Client: My starting design is a nanobody against DOPA 4,5-dioxygenase from Babjeviella inositovora. How does it sit?

Target: MSAETAHTTFFGNIEAYDVHVYYDNDNPGEKQFALDLHESFKTELADLVAKGDIRLLKFIDHSVGPHPTGMFKVDLRTTEAFVRAVPFFQISHGNLSVLIHPISDQGDLADHTKHALWLGEKQPLLLHVLK

Starting nanobody: EVQLVESGGGLVQPGGSLRLSCAASGFSFIGRPVAWFRQAPGKEREFVAESNPDGDTEYGASVVGRFTMSRDDSKNTVYLQMNSLRAEDTAVYYCAAPGSPSSRFRLPYWGQGTLVTVSS

Structure prediction before any mutation:
């Protein structure tokens, strides 16, 4: 029996999408909102997390790589995950900035810039680490 | 051709242990992610564990603390040590692997599976 995945339904050589939800480290209200959003996502999309279609990662409370603030990350590995998770964030992100980008064969810089989608205000990514 | 063969399944009593193996041919596990999934009759597939090449291993919430995944690169084999087994662990267990050398997230190749039955 061959392995089955939904990866062939993304256009081109896109393997997955990453979602980054940013919050202002100096704003306790934003941090609490992000914590609540993370928990709500875990509850509402639990079926896809259990199946492995979504990987919901824990909070990072500092700048890492190109990300200028604290954040949490979600990996969307199937088209079902994408069509469920993106509307969730579109409706629920409040004042938080959200980066949605593909994992493509054209490199991390392209994926975080010309291939990126933003909900809310675009954040000043530290692009030099992506070269 | 990529082939994955799971083994080590069987009948075990609650509280018991089993070790599953997944041997690969046609590609190497070295430097690549490998995952375990399971599917009980009449239920949807469930994520069990994933071993990433960086040494990180991720576990599904239902098995964390009870199952341990490991690799033996010299045998091109990954393992799933299952301890403290419960009736709800009864399922066919599959390993899954990437289809191309550059793939980091897609795991399109799956073995035939090995049946684990936990029953008194």
């Amino acid at each position: 029996m061959s392995a089955e995945t939904a990866h062939t339904t993304f256009f081109g050589n896109i393997e997955a999408y990453d979602v980054h939800v940013y919050y202002d480290n100096d704003n306790p209200g934003e941090k609490q909102f992000a914590l609540d959003l993370h928990e709500s996502f875990k509850t509402e999309l639990a079926d896809l997390v259990a199946k492995g279609d979504i990987r919901l990662l824990k909070f990072i409370d500092h700048s890492v790589g190109p990300h200028p603030t604290g954040m949490f990350k979600v990996d969307l590995r199937t088209t079902e995950a994408f069509v469920r998770a993106v509307p969730f964030f579109q409706i629920s992100h409040g004042n938080l900035s959200v980066l949605i980008h593909p994992i493509s064969d054209q490199g991390d810089l392209a994926d975080h810039t010309k291939h990126a989608l933003w909900l809310g205000e675009k954040q000043p990514l530290l692009l030099h680490v992506l070269k | 051709e990529v082939q994955l063969v799971e083994s080590g399944g069987g009948l075990v009593q609650p509280g018991g242990s089993l070790r599953l193996s997944c041997a690969a041919s046609g590609f190497s596990f070295i430097g690549r992610p490998v995952a375990w999934f399971r599917q009980a009759p009449g239920k949807e597939r469930e994520f069990v564990a994933e071993s990433n090449p960086d040494g990180d291993t991720e576990y599904g919430a239902s098995v964390v603390g009870r199952f341990t995944m490991s690799r033996d690169d010299s045998k091109n084999t990954v393992y799933l040590q299952m301890n403290s087994l419960r009736a709800e662990d009864t399922a066919v267990y599959y390993c899954a692997a990437p289809g191309s050398p550059s793939s980091r997230f897609r795991l399109p190749y799956w073995g035939q599976g090995t049946l684990v039955t936990v029953s008194s």

Consultant: The modelling finds no dependable placement for it. Every structure and binding outcome here is a computed prediction, with no assay behind it. Residues are numbered sequentially along each chain, and each trial is compared with the baseline, the best design so far.

Client: The first trial changes binder E to Q at position 50 in CDR2 and P to M at 108 in CDR3. Neither has known contacts. Tighter or looser?

Consultant: Looser, by prediction. The placement stays uncertain, so contacts cannot explain why.

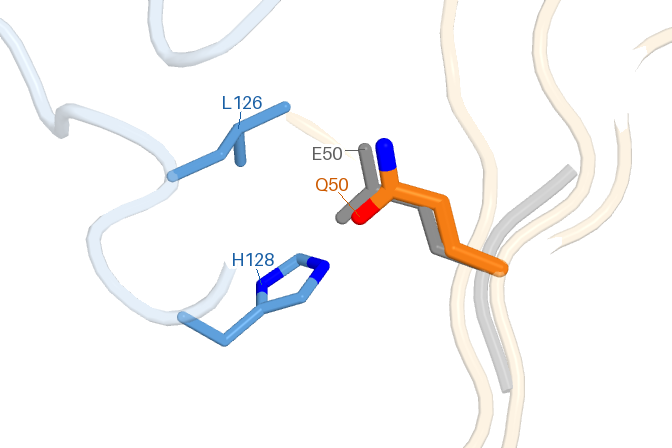
Q50 near target L126 and H128 in an overlay, with old side chains gray, new ones orange and target residues blue. Throughout, dashed lines are the polar contacts of just the one model drawn; the discussion ignores those that don't recur across predictions.

Client: Before I order F to L at 29 in CDR1, with P to T at 98 and L to Y at 107 in CDR3, all without known contacts, do they hurt binding?

Consultant: Yes, predicted binding suffers, and there is still no reliable interface to interpret.

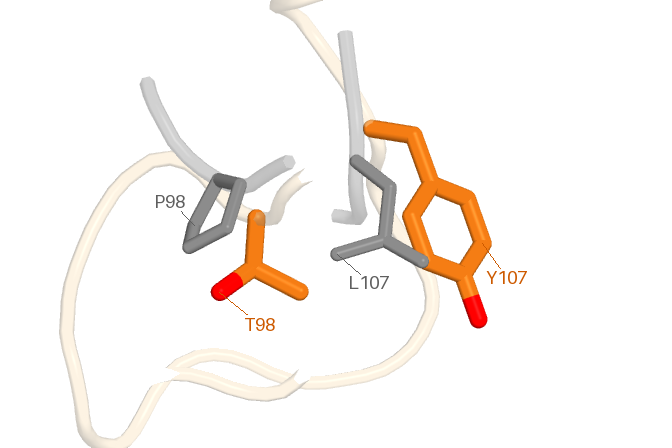
Overlay of Y107 and T98, with no target residue nearby.

Client: Does E to D at 50, with L to Y at 107, bind more tightly or more loosely? Again, the old contacts are unknown.

Consultant: More loosely, as modelled. Aspartate keeps the charge with less reach, but without a settled pose I cannot blame either mutation.

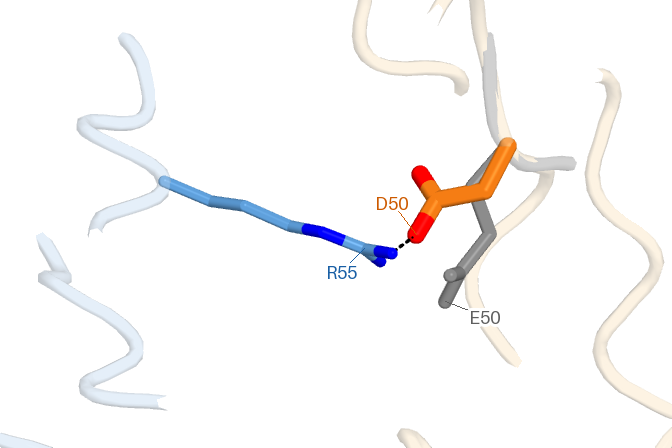
Overlay of D50 near target R55.

Client: Take D to K at 54 in CDR2, also without known contacts. True or false: it binds less well than the baseline.

Consultant: False; it is predicted to bind better, and becomes the baseline. A pose emerges, although K54 has no consistent contact with the target. The charge reversal may act indirectly; the contacts do not say how.

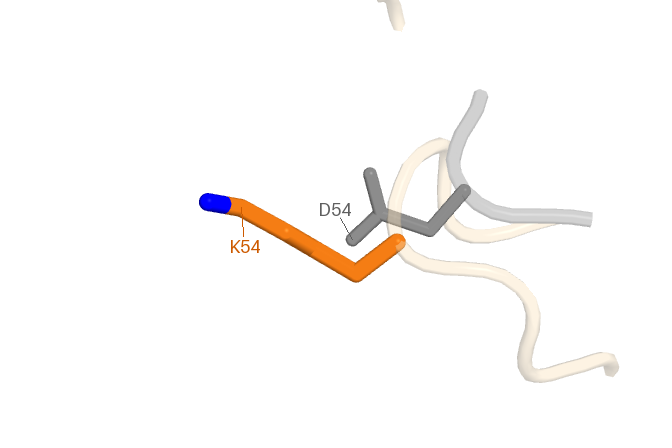
K54, with no target residue nearby.

Client: In CDR3, binder R104 and F105 make backbone hydrogen bonds to target E15. F105 also bonds to target R77 and rests against target I103. With R to I at 104 and F to G at 105, would it hold more firmly?

Consultant: No, far less firmly in the prediction, and the pose becomes unreliable. Losing the ring and making the loop more flexible could contribute, as could losing the arginine.

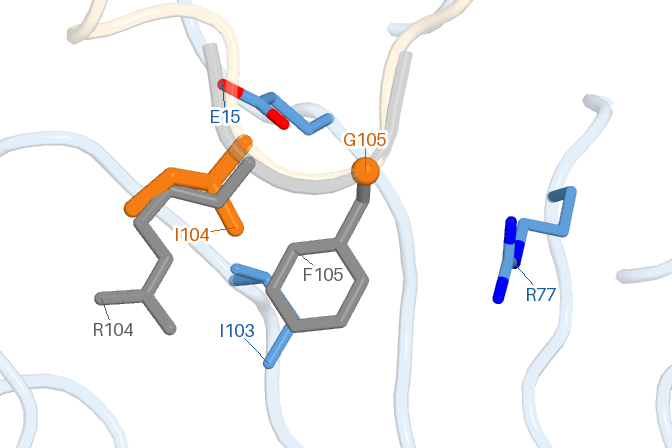
Overlay of G105 and I104 with target E15, R77 and I103.

Client: Does binding improve with S to R at 102, where serine grazes target E15, and F to Y at 105, where the ring meets target I103?

Consultant: Yes, predicted binding improves, and both mutations join the baseline. R102 still only brushes E15. Y105 loses the backbone bond to R77 but lies against target E15, A16, R77 and I103. That broader contact may help, though neither mutation is tested alone.

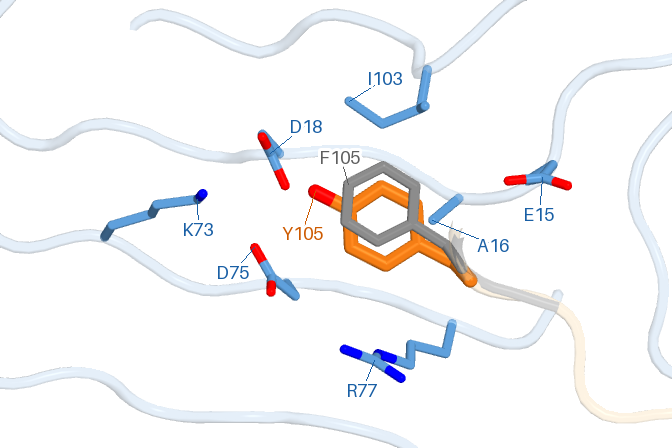
Y105 among target E15, A16, R77 and I103.

Client: Next come N to D at 52, E to Y at 58 and P to G at 108. Binder N52 has no regular contact, E58 in CDR2 lies against target R55 in a salt bridge, and P108 skims target S2. Tighter or looser?

Consultant: Looser, the model says. Y58 rests on target L57 instead, while D52 and G108 make no lasting contact. Binder E44 also loses target K51, and Y105 loses A16. Giving up contact with R55 is one plausible cost.

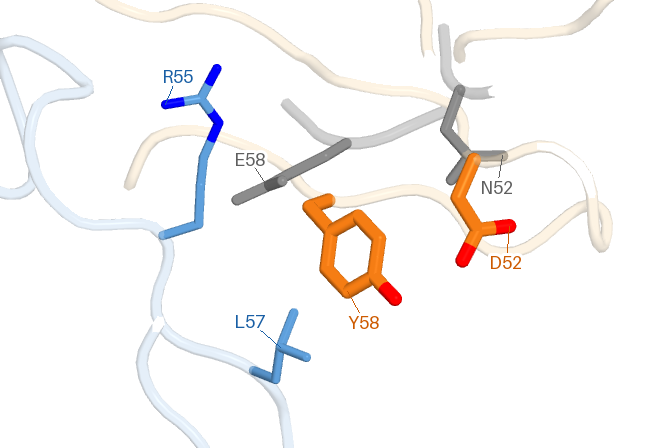
Y58 and D52 with target R55 and L57.

Client: Binder E50 forms salt bridges with target R55 and R77; binder R104 forms one with target D108, besides bonding to E15. Before I order E to Y at 50 and R to H at 104, do they hurt?

Consultant: Yes, predicted binding suffers badly, leaving no trustworthy pose. Tyrosine is neutral and histidine mostly so, which probably undoes the charge pairing at both positions.

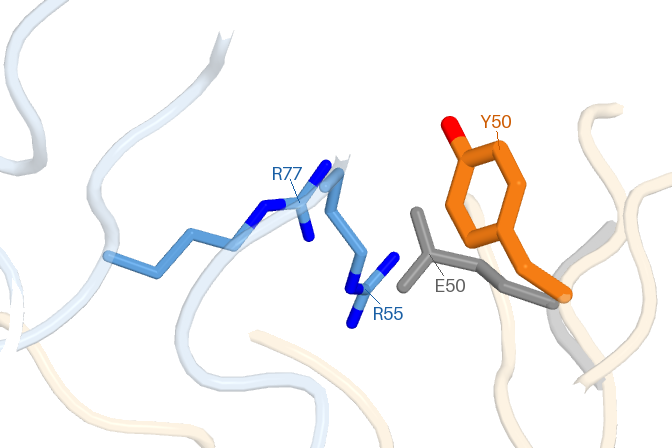
Overlay of Y50 with target R55 and R77.

Client: With Y to I at 105, replacing the ring against target E15, A16, R77 and I103, is binding tighter or looser than the baseline's?

Consultant: Neither; it is predicted to bind about as well, so Y105 stays. Binder I105 keeps its contacts with E15 and A16 and gains a backbone bond to R77, but no longer leans on R77 or I103. Binder Q39 picks up target M1, while binder E58 and R106 shed some contacts. A ring is apparently not essential here.

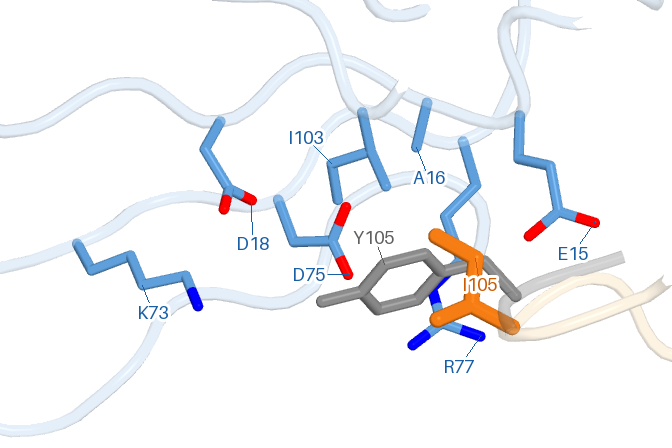
I105 among target E15, A16, R77 and I103.

Client: Consider E to G at 58, R to K at 104 and Y to L at 109. The old residues pair with target R55, pair with target D108 and graze target M1, respectively. True or false: binding weakens.

Consultant: True, and by a large predicted margin, with no convincing placement left. Lysine keeps the charge but lacks arginine's broad hydrogen-bonding group, and glycine offers R55 no side chain. Either could matter, as could L109.

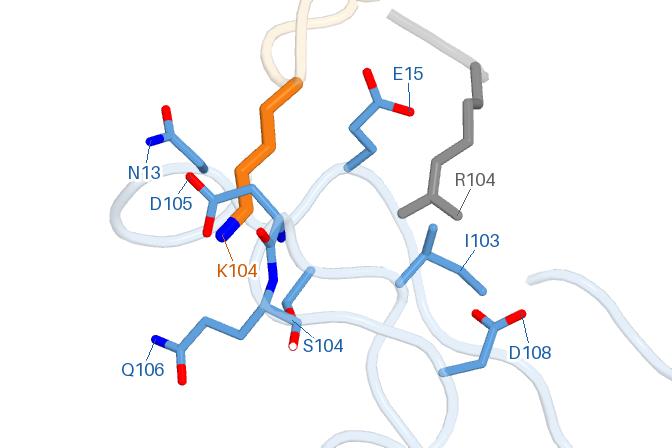
Overlay of K104 near target E15, I103 and D108.

Client: Would it hold more firmly with R to L at 104, Y to F at 105 and P to T at 108? Those residues currently bridge to target D108, cover the patch around target E15 and brush target S2.

Consultant: No, less firmly, as computed. L104 keeps the backbone bond to E15 but loses the salt bridge, and F105 touches everything the tyrosine does. T108 loses S2, and binder R106 stops resting on E15. The missing salt bridge is my main suspect.

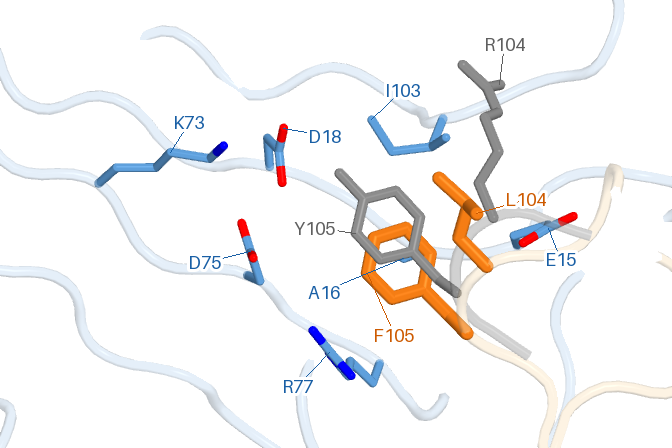
F105 and L104 near target E15, A16, R77 and I103.

Client: Binder S103 hydrogen-bonds to target E15. Does S to A at 103 improve on the baseline?

Consultant: No, predicted binding is on a par, and serine stays. A103 only skims E15, and binder R106 loses a bond to target G12. The hydroxyl seems dispensable, perhaps because water can replace it.

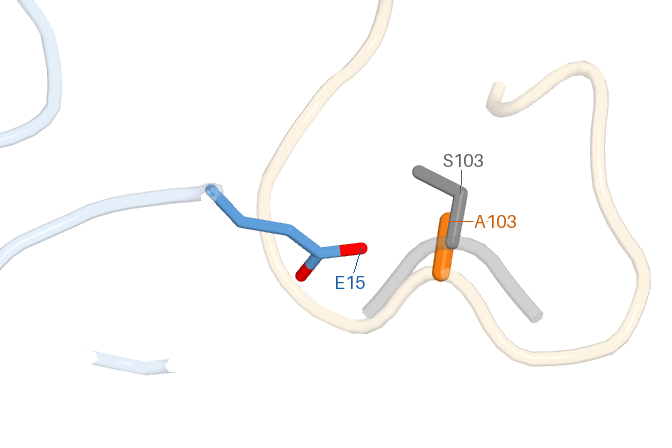
A103 beside target E15.

Client: Now R to Y at 104, Y to H at 105 and L to I at 107. The first two old residues bond to target E15, with R104 also bridging to D108; L107 has no stable contact. Tighter or looser?

Consultant: Much looser in the prediction, and the placement becomes uncertain. Losing arginine's charge may contribute, but the mutations cannot be separated.

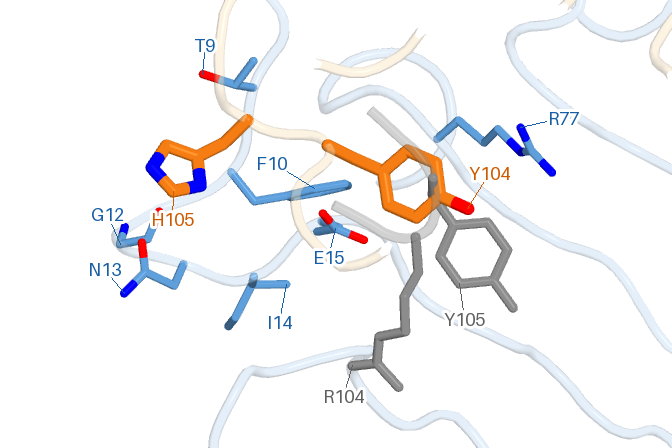
Overlay of H105 and Y104 near target I14, E15 and R77.

Client: Before I order Y to K at 105, R to P at 106 and Y to R at 109, do they hurt? Binder Y105 covers the E15 patch and Y109 grazes target M1. R106 lies along target E15 and hydrogen-bonds to the backbone of target F10, G12 and I14.

Consultant: Yes, modelled binding suffers severely, with no clear pose. Proline cannot supply those bonds and constrains the loop, while K105 may sit badly near target R77.

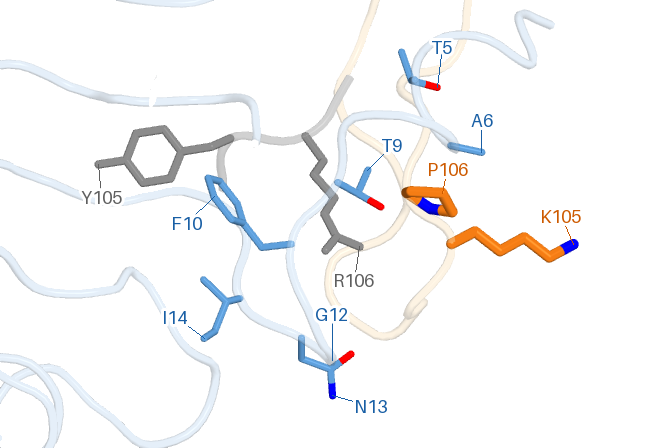
Overlay of P106 and K105 near target F10, G12 and I14.

Client: And R to F at 106 alone, replacing the arginine that bonds to that target backbone: more tightly or more loosely?

Consultant: Far more loosely, by prediction, and again without a dependable pose. This isolates position 106. Arginine probably donates hydrogen bonds to backbone carbonyls, which a phenyl ring cannot do.

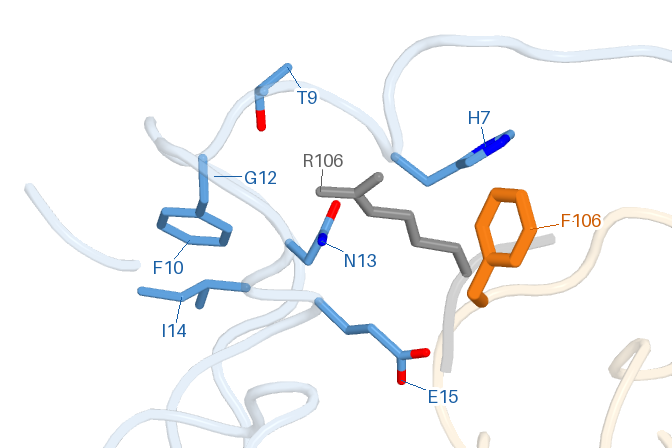
Overlay of F106 near target F10, G12, I14 and E15.

Client: Take P to L at 33 in CDR1, E to Q at 58 and S to F at 103. P33 has no consistent contact, E58 pairs with target R55, and S103 bonds to target E15. True or false: binding weakens.

Consultant: False; predicted binding improves, and this becomes the baseline. L33 brushes target R77, Q58 rests on R55 without the salt bridge, and F103 lies against E15. Binder R106 trades its bonds to G12 and I14 for a salt bridge with target E4 and a backbone bond to E15, while Y105 stops leaning on E15. The rearranged CDR3 contacts may help, but no single mutation can take the credit.

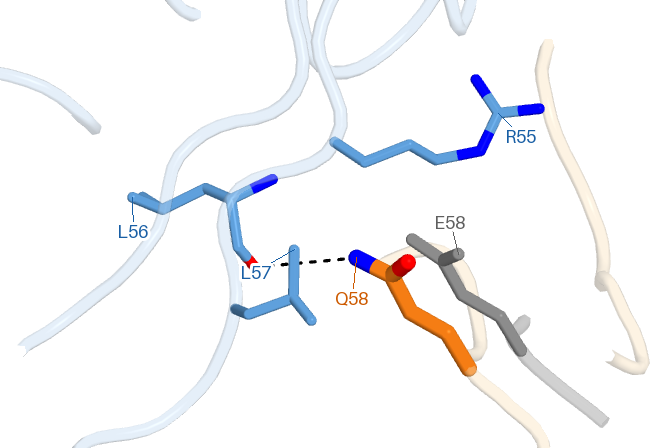
Q58 beside target R55, L56 and L57.

Client: Which design is best overall?

Consultant: That one, carrying L33, K54, Q58, R102, F103 and Y105. It is predicted to bind far better than the start, with moderate confidence in the interface.

Final nanobody: EVQLVESGGGLVQPGGSLRLSCAASGFSFIGRLVAWFRQAPGKEREFVAESNPKGDTQYGASVVGRFTMSRDDSKNTVYLQMNSLRAEDTAVYYCAAPGSPRFRYRLPYWGQGTLVTVSS

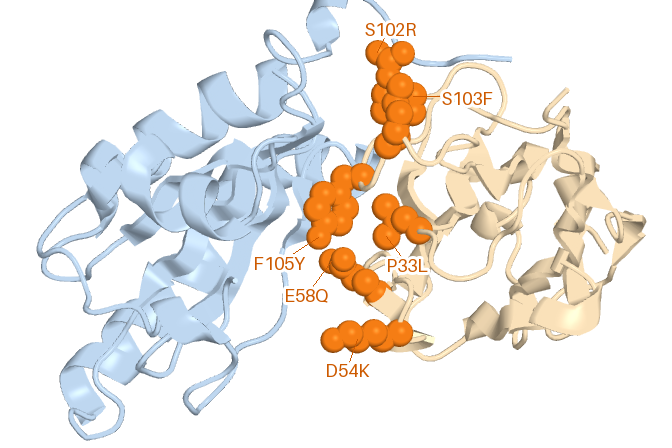
The final complex, with the target pale blue, the binder pale orange and changed side chains as orange spheres.

Client: So what does this target want?

Consultant: The predictions favor a CDR3 whose backbone at 104 to 106 hydrogen-bonds to target E15. Arginine at binder 106 has the clearest support. Arginine at 104 pairs with target D108, and glutamate at 50 with target R55 and R77; every replacement fares worse, though always alongside other mutations.

Binder 105 accepts tyrosine or isoleucine, 103 accommodates phenylalanine, and 58 can do without charge while touching R55. Lysine at 54 helps without a steady contact. The framework contributes too: binder E44 meets target K51, F47 meets A50, G52 and R55, and Y94 and W110 meet M1.

Above all, the predictions favor keeping the charges at binder 50, 104 and 106, and avoiding phenylalanine or proline in place of R106.